Designing a nanobody against a STAS domain

The target was a STAS domain-containing protein from Aliamphritea: MAPFSCKPEAPDTLLLSGDLIFATAEHARQVTEARLAERTGRVVMDFSEISRVDSSALAFWLSCQRLAERNSLSLEAYNFPDEMVQMAELVGLSSSRIWK

The starting nanobody, numbered sequentially along its chain: QVQLVETGGGLVQTGGSLRLSCKASGRTSIIYSMGWFRQAPGKERDFVAKIRSSDGATTYADSVKGRFTISRDNASNMVYLLMNNLKPEDTAVYYCAAELPVLTFSGLTYEFLYWGQGTQVTVSS

Backbone model:
């Protein structure tokens, strides 16, 4: 199990690393929401160093998105693993299904 | 996490042909489609063509339909743009680009996030 981390990489970018699975998800949510609470405007969450994901990764994203909405952040996630794309498509997280 | 390198640009006469190549490296498994864009001096970057990774479906800009062909070689992570019947108006820097999934408030969308450095194509009269 690789420990989760969330670090600033560029002015508007948070680099996510490690595993984002059931065992790490609560810690991942806590540290990432602390980072988001410090920010305004646009934030990019870069998943390029995330190793493993399961369905907890989508719950993690939705929790971050709820915080972003409350704080008027523009939140985007990039570079996530193929498994996360497949899960997002299966549960209907497409632009055509969520209001364009 | 994805690097793109274009090759194959150069000087060619009107009516001639040229083939551009783009090699993708890094985390290529996350690429939804590969595409080509071009930018003439003083103009905005314009879409040329793209090819979807999953099934090879192609899309072309109207200005190049019937003259340009995009293709791929999955084994080598290469994408090609064959340009036939070139015109002076095709003169531009050609960029290879990779389209990836993005999660936003409106859900899953697709954006061209990674770009090559570009290769010059000059079509003389």

All structures and binding effects here were predicted from modelled interfaces, and none was measured.

Design 1. We begin in the binder's CDR3 loop, with L to F at position 103. So, this variant versus the starting sequence: it was predicted to bind weaker. Neither could be placed reliably on the target, so contacts could not explain the difference. The starting sequence remained the parent.

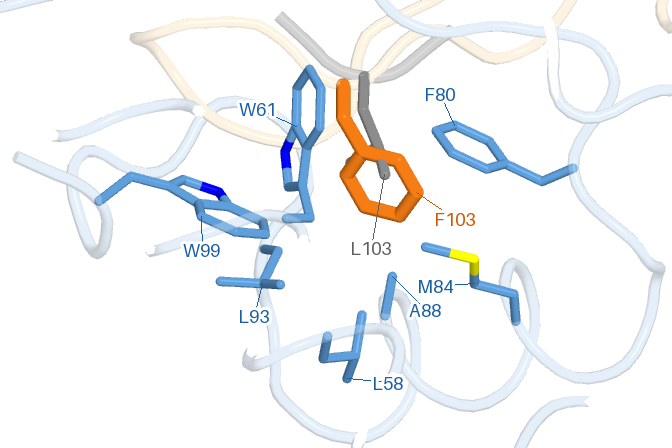
L to F at position 103 near target W61, F80 and A88, with the old side chain gray, the new one orange and target residues blue. In every panel, a dashed line is a polar contact in that particular model; a bond that most other predictions lack is treated as absent in the text.

Design 2. Next came F to M at position 105, also in CDR3. The predicted binding verdict: improved. The binder now had a defined pose, with M105 lying against target Q65, A68, E69 and L75 and its backbone hydrogen-bonding to Q65. A flexible methionine probably fitted this largely helical surface more easily than a rigid ring. This became the parent sequence.

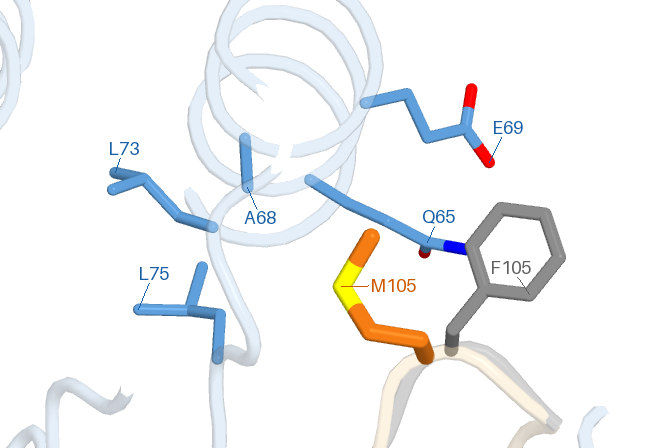
F to M at position 105, with target Q65, A68, E69 and L75.

Design 3. Three substitutions came together: Y to K at position 32 in CDR1, and L to W at position 103 and L to R at position 108 in CDR3. Scoring them suggested far better binding. W103 kept the leucine's contacts with target W61 and F80 and its backbone hydrogen bond to A77, and also reached V85. L108 had rested against target A88 and E89, whereas R108 formed a salt bridge with E89 and met S94 through packing and a backbone hydrogen bond. Position 32 made no lasting contact either way. Elsewhere, binder R27 gained a salt bridge to target D82, while M105 lost its bond to Q65. This comparison alone could not divide the credit, and all three substitutions entered the parent sequence.

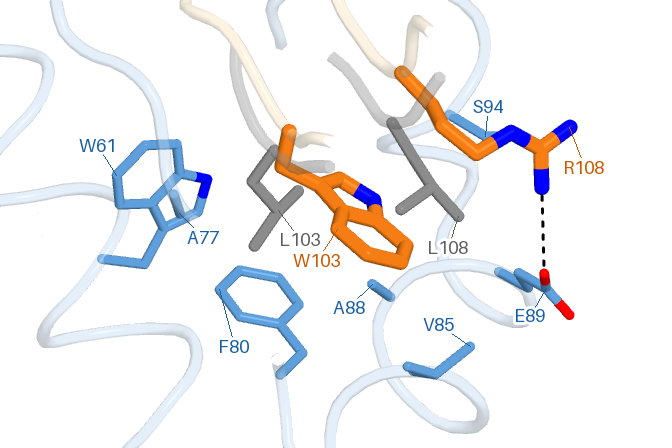
L to W at position 103 and L to R at position 108, with target W61, F80, V85, E89 and S94.

Design 4. When R was changed to N at position 108, predicted binding went down sharply. Asparagine still touched target S94, but the backbone hydrogen bond there and the salt bridge to E89 were gone. Arginine's length and positive charge seemed to matter beside that glutamate, so R108 stayed.

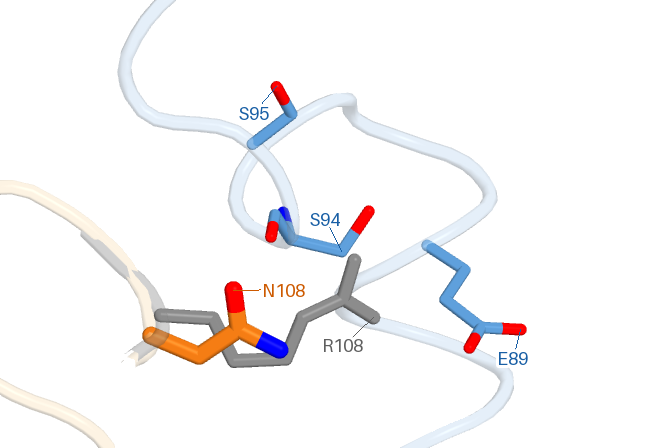
R to N at position 108, with target E89, S94 and S95.

Design 5. Here CDR3 took M to F at position 105, S to D at position 106 and R to A at position 108. The variant's modelled grip was far looser than the parent's. M105 had contacted target A68, E69, L75 and R97, but F105 kept only E69. Position 106 remained marginal, and A108 lost the arginine's hold on target E89 and S94. The result agreed with designs 2 and 4, though no single substitution could be blamed. None was kept.

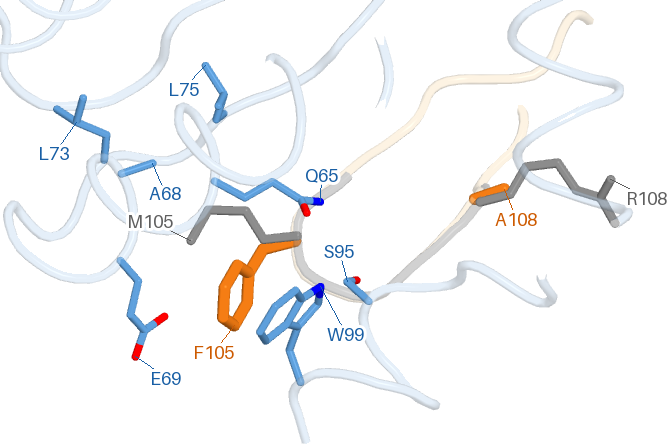
M to F at position 105 and R to A at position 108, with target A68, E69, L75 and S95.

Design 6. Now take W to L at position 103, by itself. Against the parent sequence, this variant was predicted to bind far weaker. Leucine still met target W61, F80 and A77 and picked up W99, but it lost V85. Although neighbouring binder residues gained contacts, R108 let go of target E89 and S94. The large tryptophan probably both filled a hydrophobic site and held the loop where the arginine could engage. W103 was retained.

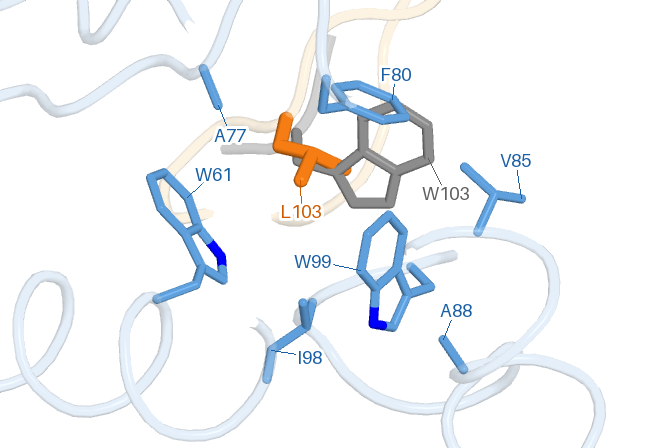
W to L at position 103, with target W61, A77, F80, V85 and W99.

Design 7. Further along CDR3 came L to F at position 113. The computed binding verdict: about steady. Leucine had leaned on target Y78, and phenylalanine added V44 on another strand. Meanwhile, binder Q1 lost its contacts with target S48 and N79, and M105 lost L75. The gain and the losses may have cancelled, and the parent sequence kept its leucine.

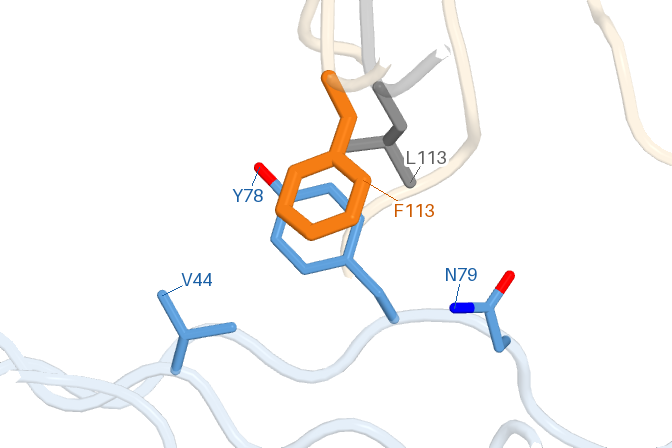
L to F at position 113, with target V44, Y78 and N79.

Design 8. This one combined W to I at position 103, M to Y at position 105 and L to V at position 113. Scoring suggested far poorer binding. The old side chains had engaged the target around F80, A68 and Y78, respectively, and the variant had no dependable pose. A smaller residue at 103 and a ring at 105 echoed earlier setbacks, but their effects could not be separated. The parent sequence stood.

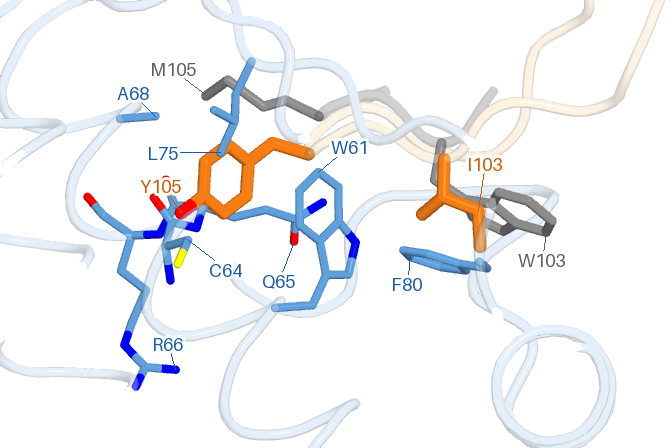
W to I at position 103 and M to Y at position 105, laid onto the parent's pose, with target W61, Q65, A68 and F80.

Design 9. With V changed to H at position 102 in CDR3, expected binding fell steeply. Valine had sat against target E76 and Y78, on the strand whose A77 paired with the backbone of binder W103. The histidine variant could not be positioned with confidence. A compact, β-branched residue probably suited that strand pairing better than a larger, polar ring, and V102 stayed.

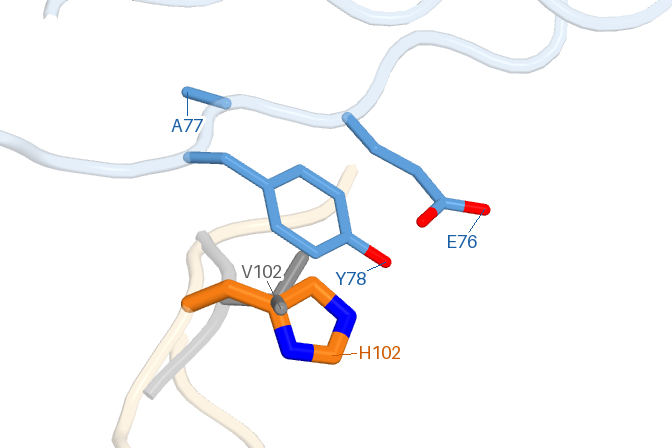
V to H at position 102, with target E76, A77 and Y78.

Design 10. After Y to H at position 114 in CDR3, the predicted grip was looser than before. Tyrosine had hydrogen-bonded to N79 in a target loop. Histidine only grazed that residue, and binder Q1 lost touch with it too. Histidine can form hydrogen bonds, but it may have been too short here. The parent sequence kept Y114.

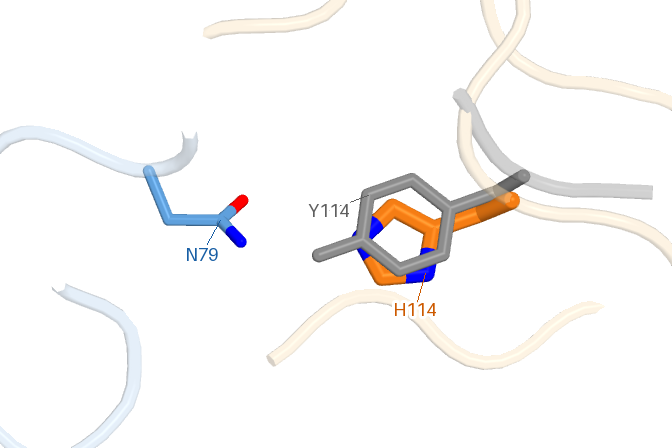
Y to H at position 114, with target N79.

Design 11. Over in CDR1, the substitution was R to N at position 27. So, this variant versus the parent sequence: it was predicted to bind far weaker. Arginine had formed a salt bridge with target D82 and a hydrogen bond to the backbone of F80. Asparagine made no stable contact, and binder Q1 also came away from target S48 and N79. As at position 108, a long, positive side chain appeared to be what reached the acidic partner. R27 stayed.

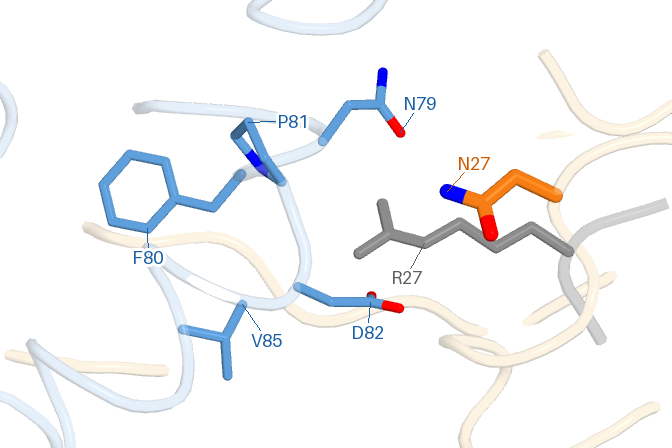
R to N at position 27, with target N79, F80 and D82.

Design 12. Back in CDR3, we have L to Y at position 113. The modelled binding verdict: improved. Where leucine had met only target Y78, tyrosine also covered V44 and hydrogen-bonded to D46. Phenylalanine had made the same ring contacts without a net gain, so the hydroxyl was the likely difference. Binder E111 also settled against target Y78 and no longer lay close to the like charge of E76, which may have helped. This became the parent sequence.

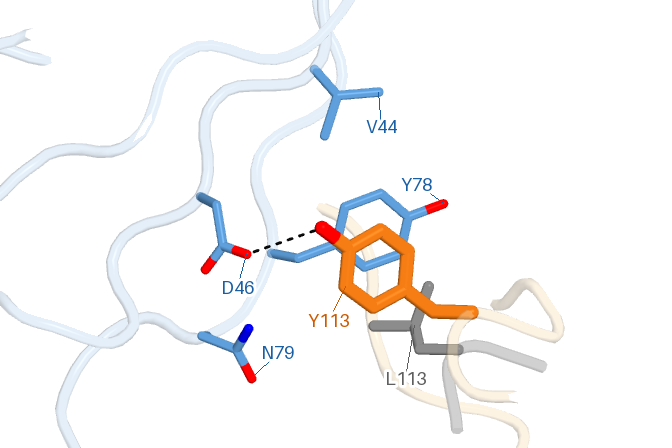
L to Y at position 113, with target V44, D46 and Y78.

Design 13. Three CDR3 substitutions followed: P to N at position 101, G to S at position 107 and Y to I at position 110. Scoring pointed to far poorer binding. The original residues had only brushed the target, near Y78, S94 and W99, respectively, yet the variant had no reliable pose. Direct contacts explained little. Proline and glycine may have been shaping the loop, though no substitution was isolated here. All three were dropped.

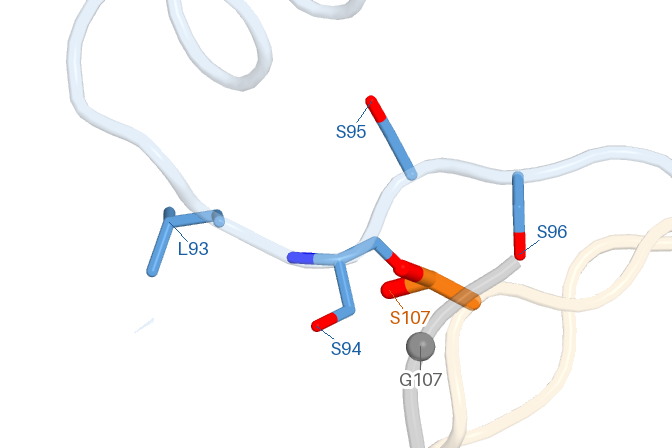
G to S at position 107, with target L93, S94, S95 and S96.

Design 14. On changing Y to W at position 113, predicted binding went down. Tryptophan kept the contacts with target V44 and Y78 but lost the hydrogen bond to D46, and binder W103 slipped off target W61. A bigger ring apparently could not replace a well-placed hydroxyl, so Y113 stayed.

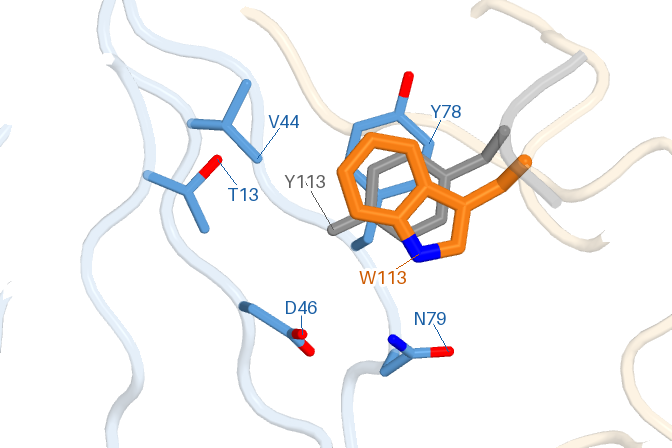
Y to W at position 113, with target V44, D46 and Y78.

Design 15. Here CDR3 carried W to R at position 103, F to V at position 112 and Y to N at position 113. The computed grip was far looser than before, and no trustworthy pose emerged. In the parent, W103 had nestled among target W61, F80, V85, A88, L93 and S94, Y113 had bonded to D46, and F112 had made no consistent contact. Putting a charge into the largely hydrophobic site at 103 was plausibly costly, but the combination left that unproven. The parent sequence was unchanged.

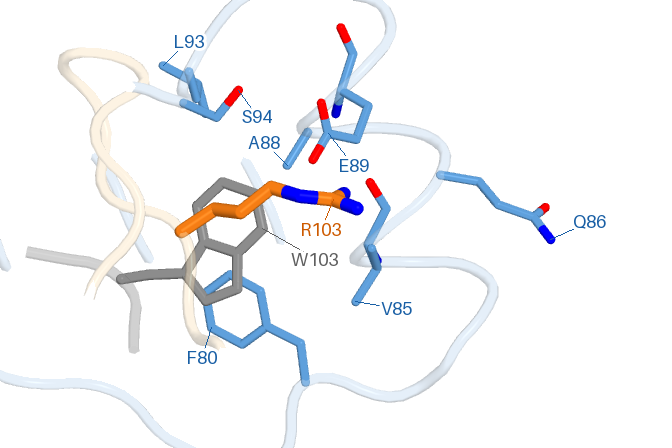
W to R at position 103, laid onto the parent's pose, with target F80, V85, A88 and L93.

Design 16. Then came Y to N at position 113 alone. Against the parent sequence, this variant was predicted to bind weaker. Asparagine touched target Y78 but reached neither V44 nor D46, and binder E111 again lay near the like-charged target E76. Polarity without reach seemed insufficient, and Y113 stayed. The drop was smaller than in design 15, suggesting that the other substitutions there had added to the cost.

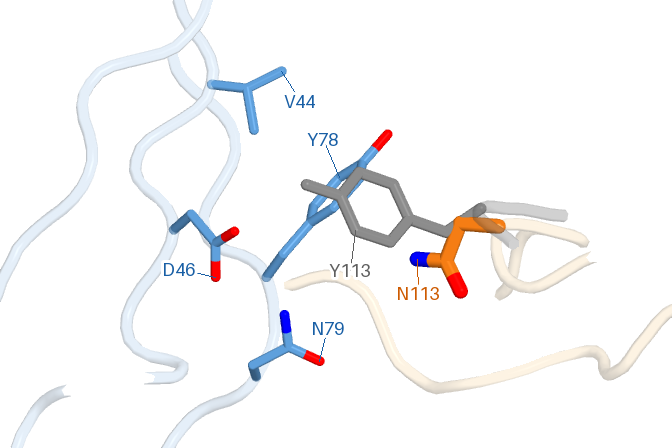
Y to N at position 113, with target V44, D46 and Y78.

Design 17. For S to A at position 106 in CDR3, the predicted binding verdict was essentially steady. Serine had skimmed target S95, and alanine skimmed S96. The hydroxyl seemed to contribute little at this edge of the interface. With no clear gain, the parent sequence kept S106.

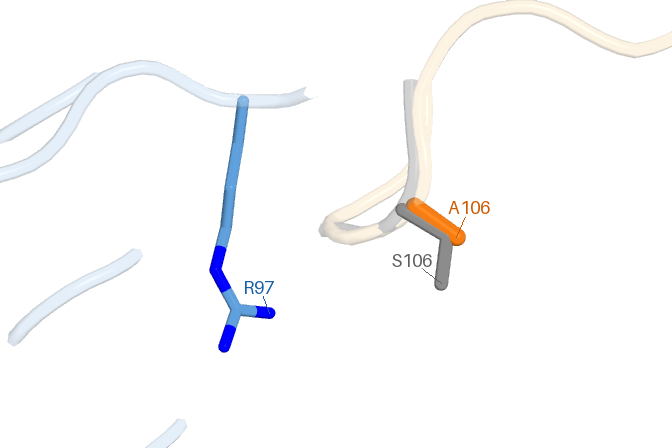
S to A at position 106, with target R97.

Design 18. Scoring T to I at position 104 in CDR3 suggested poorer binding. Isoleucine preserved the backbone hydrogen bond to target Q65 and added contact with E76, but neighbouring binder M105 lost target A68. A larger hydrophobic group may have been ill suited beside a glutamate, or may have nudged the loop. T104 stayed.

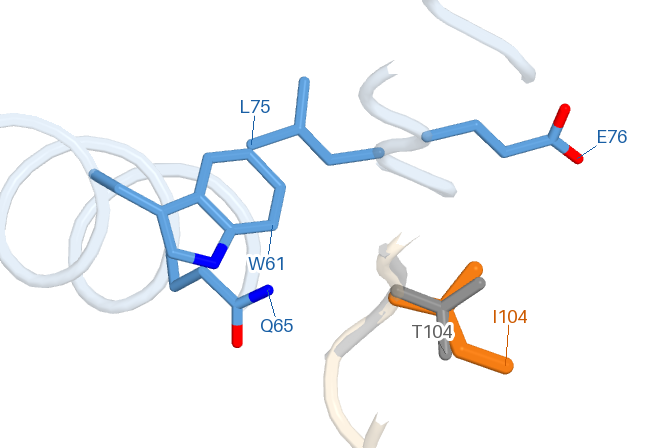
T to I at position 104, with target Q65, L75 and E76.

Design 19. With G changed to L at position 107 in CDR3, expected binding dropped sharply. Glycine had lightly touched the target loop at L93, S94 and S95, while leucine made no persistent contact. Binder W103 lost target W61 and S94, and R108 also lost its packing against S94. As design 13 had hinted, glycine's small size or backbone freedom probably let the loop seat its larger side chains. G107 was retained.

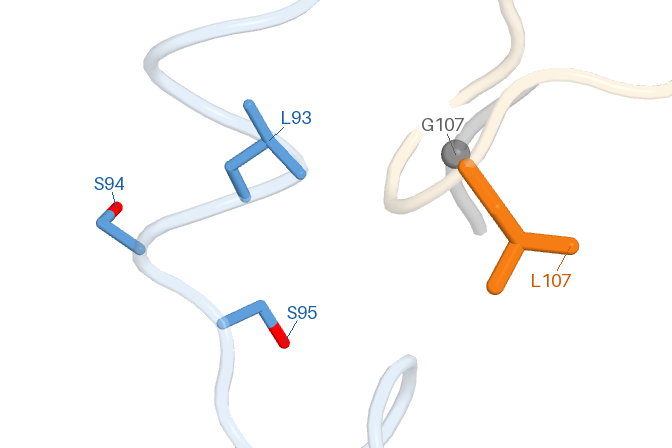
G to L at position 107, with target L93, S94 and S95.

The best design overall was design 12, with a confidently modelled interface and far better predicted binding than the start. It carried Y to K at position 32, L to W at position 103, F to M at position 105, L to R at position 108 and L to Y at position 113. The substitution at 32 was never tested alone and had no evident role at the interface.

Its sequence was: QVQLVETGGGLVQTGGSLRLSCKASGRTSIIKSMGWFRQAPGKERDFVAKIRSSDGATTYADSVKGRFTISRDNASNMVYLLMNNLKPEDTAVYYCAAELPVWTMSGRTYEFYYWGQGTQVTVSS

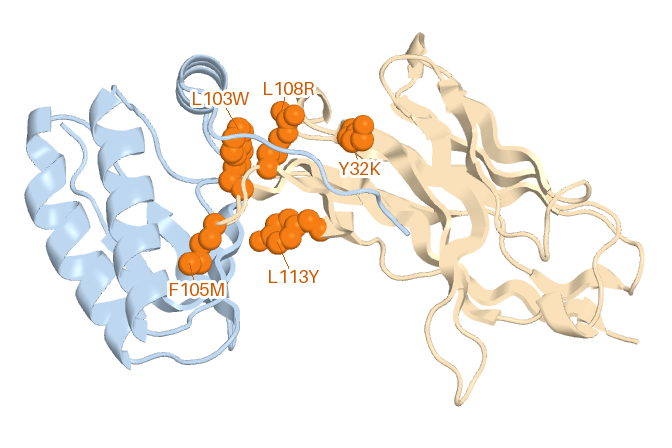
The whole final complex, with the target pale blue, the binder pale orange and the side chains that differ from the start as orange spheres.

So what did this target want from a binder? The predictions favored a CDR3 anchored by tryptophan at 103, set among target W61, F80, V85, A88 and L93, with its backbone paired to A77. Around it they favored a compact valine at 102 against target E76 and Y78, threonine at 104, and a flexible methionine at 105 along Q65, A68 and E69. Arginines at binder positions 27 and 108 supplied the reach and charge for target D82 and E89. Tyrosine at 113 covered target V44 and Y78 while bonding to D46, and tyrosine at 114 bonded to N79.

The predictions argued against shrinking the anchor at 103, replacing either arginine with a short neutral residue, giving up either of those tyrosines, or putting a ring at 102 or 105. They also disfavored added bulk at 104 and 107. Position 106 tolerated alanine, but glycine at 107, despite its equally slight contact with the target, was best left in place.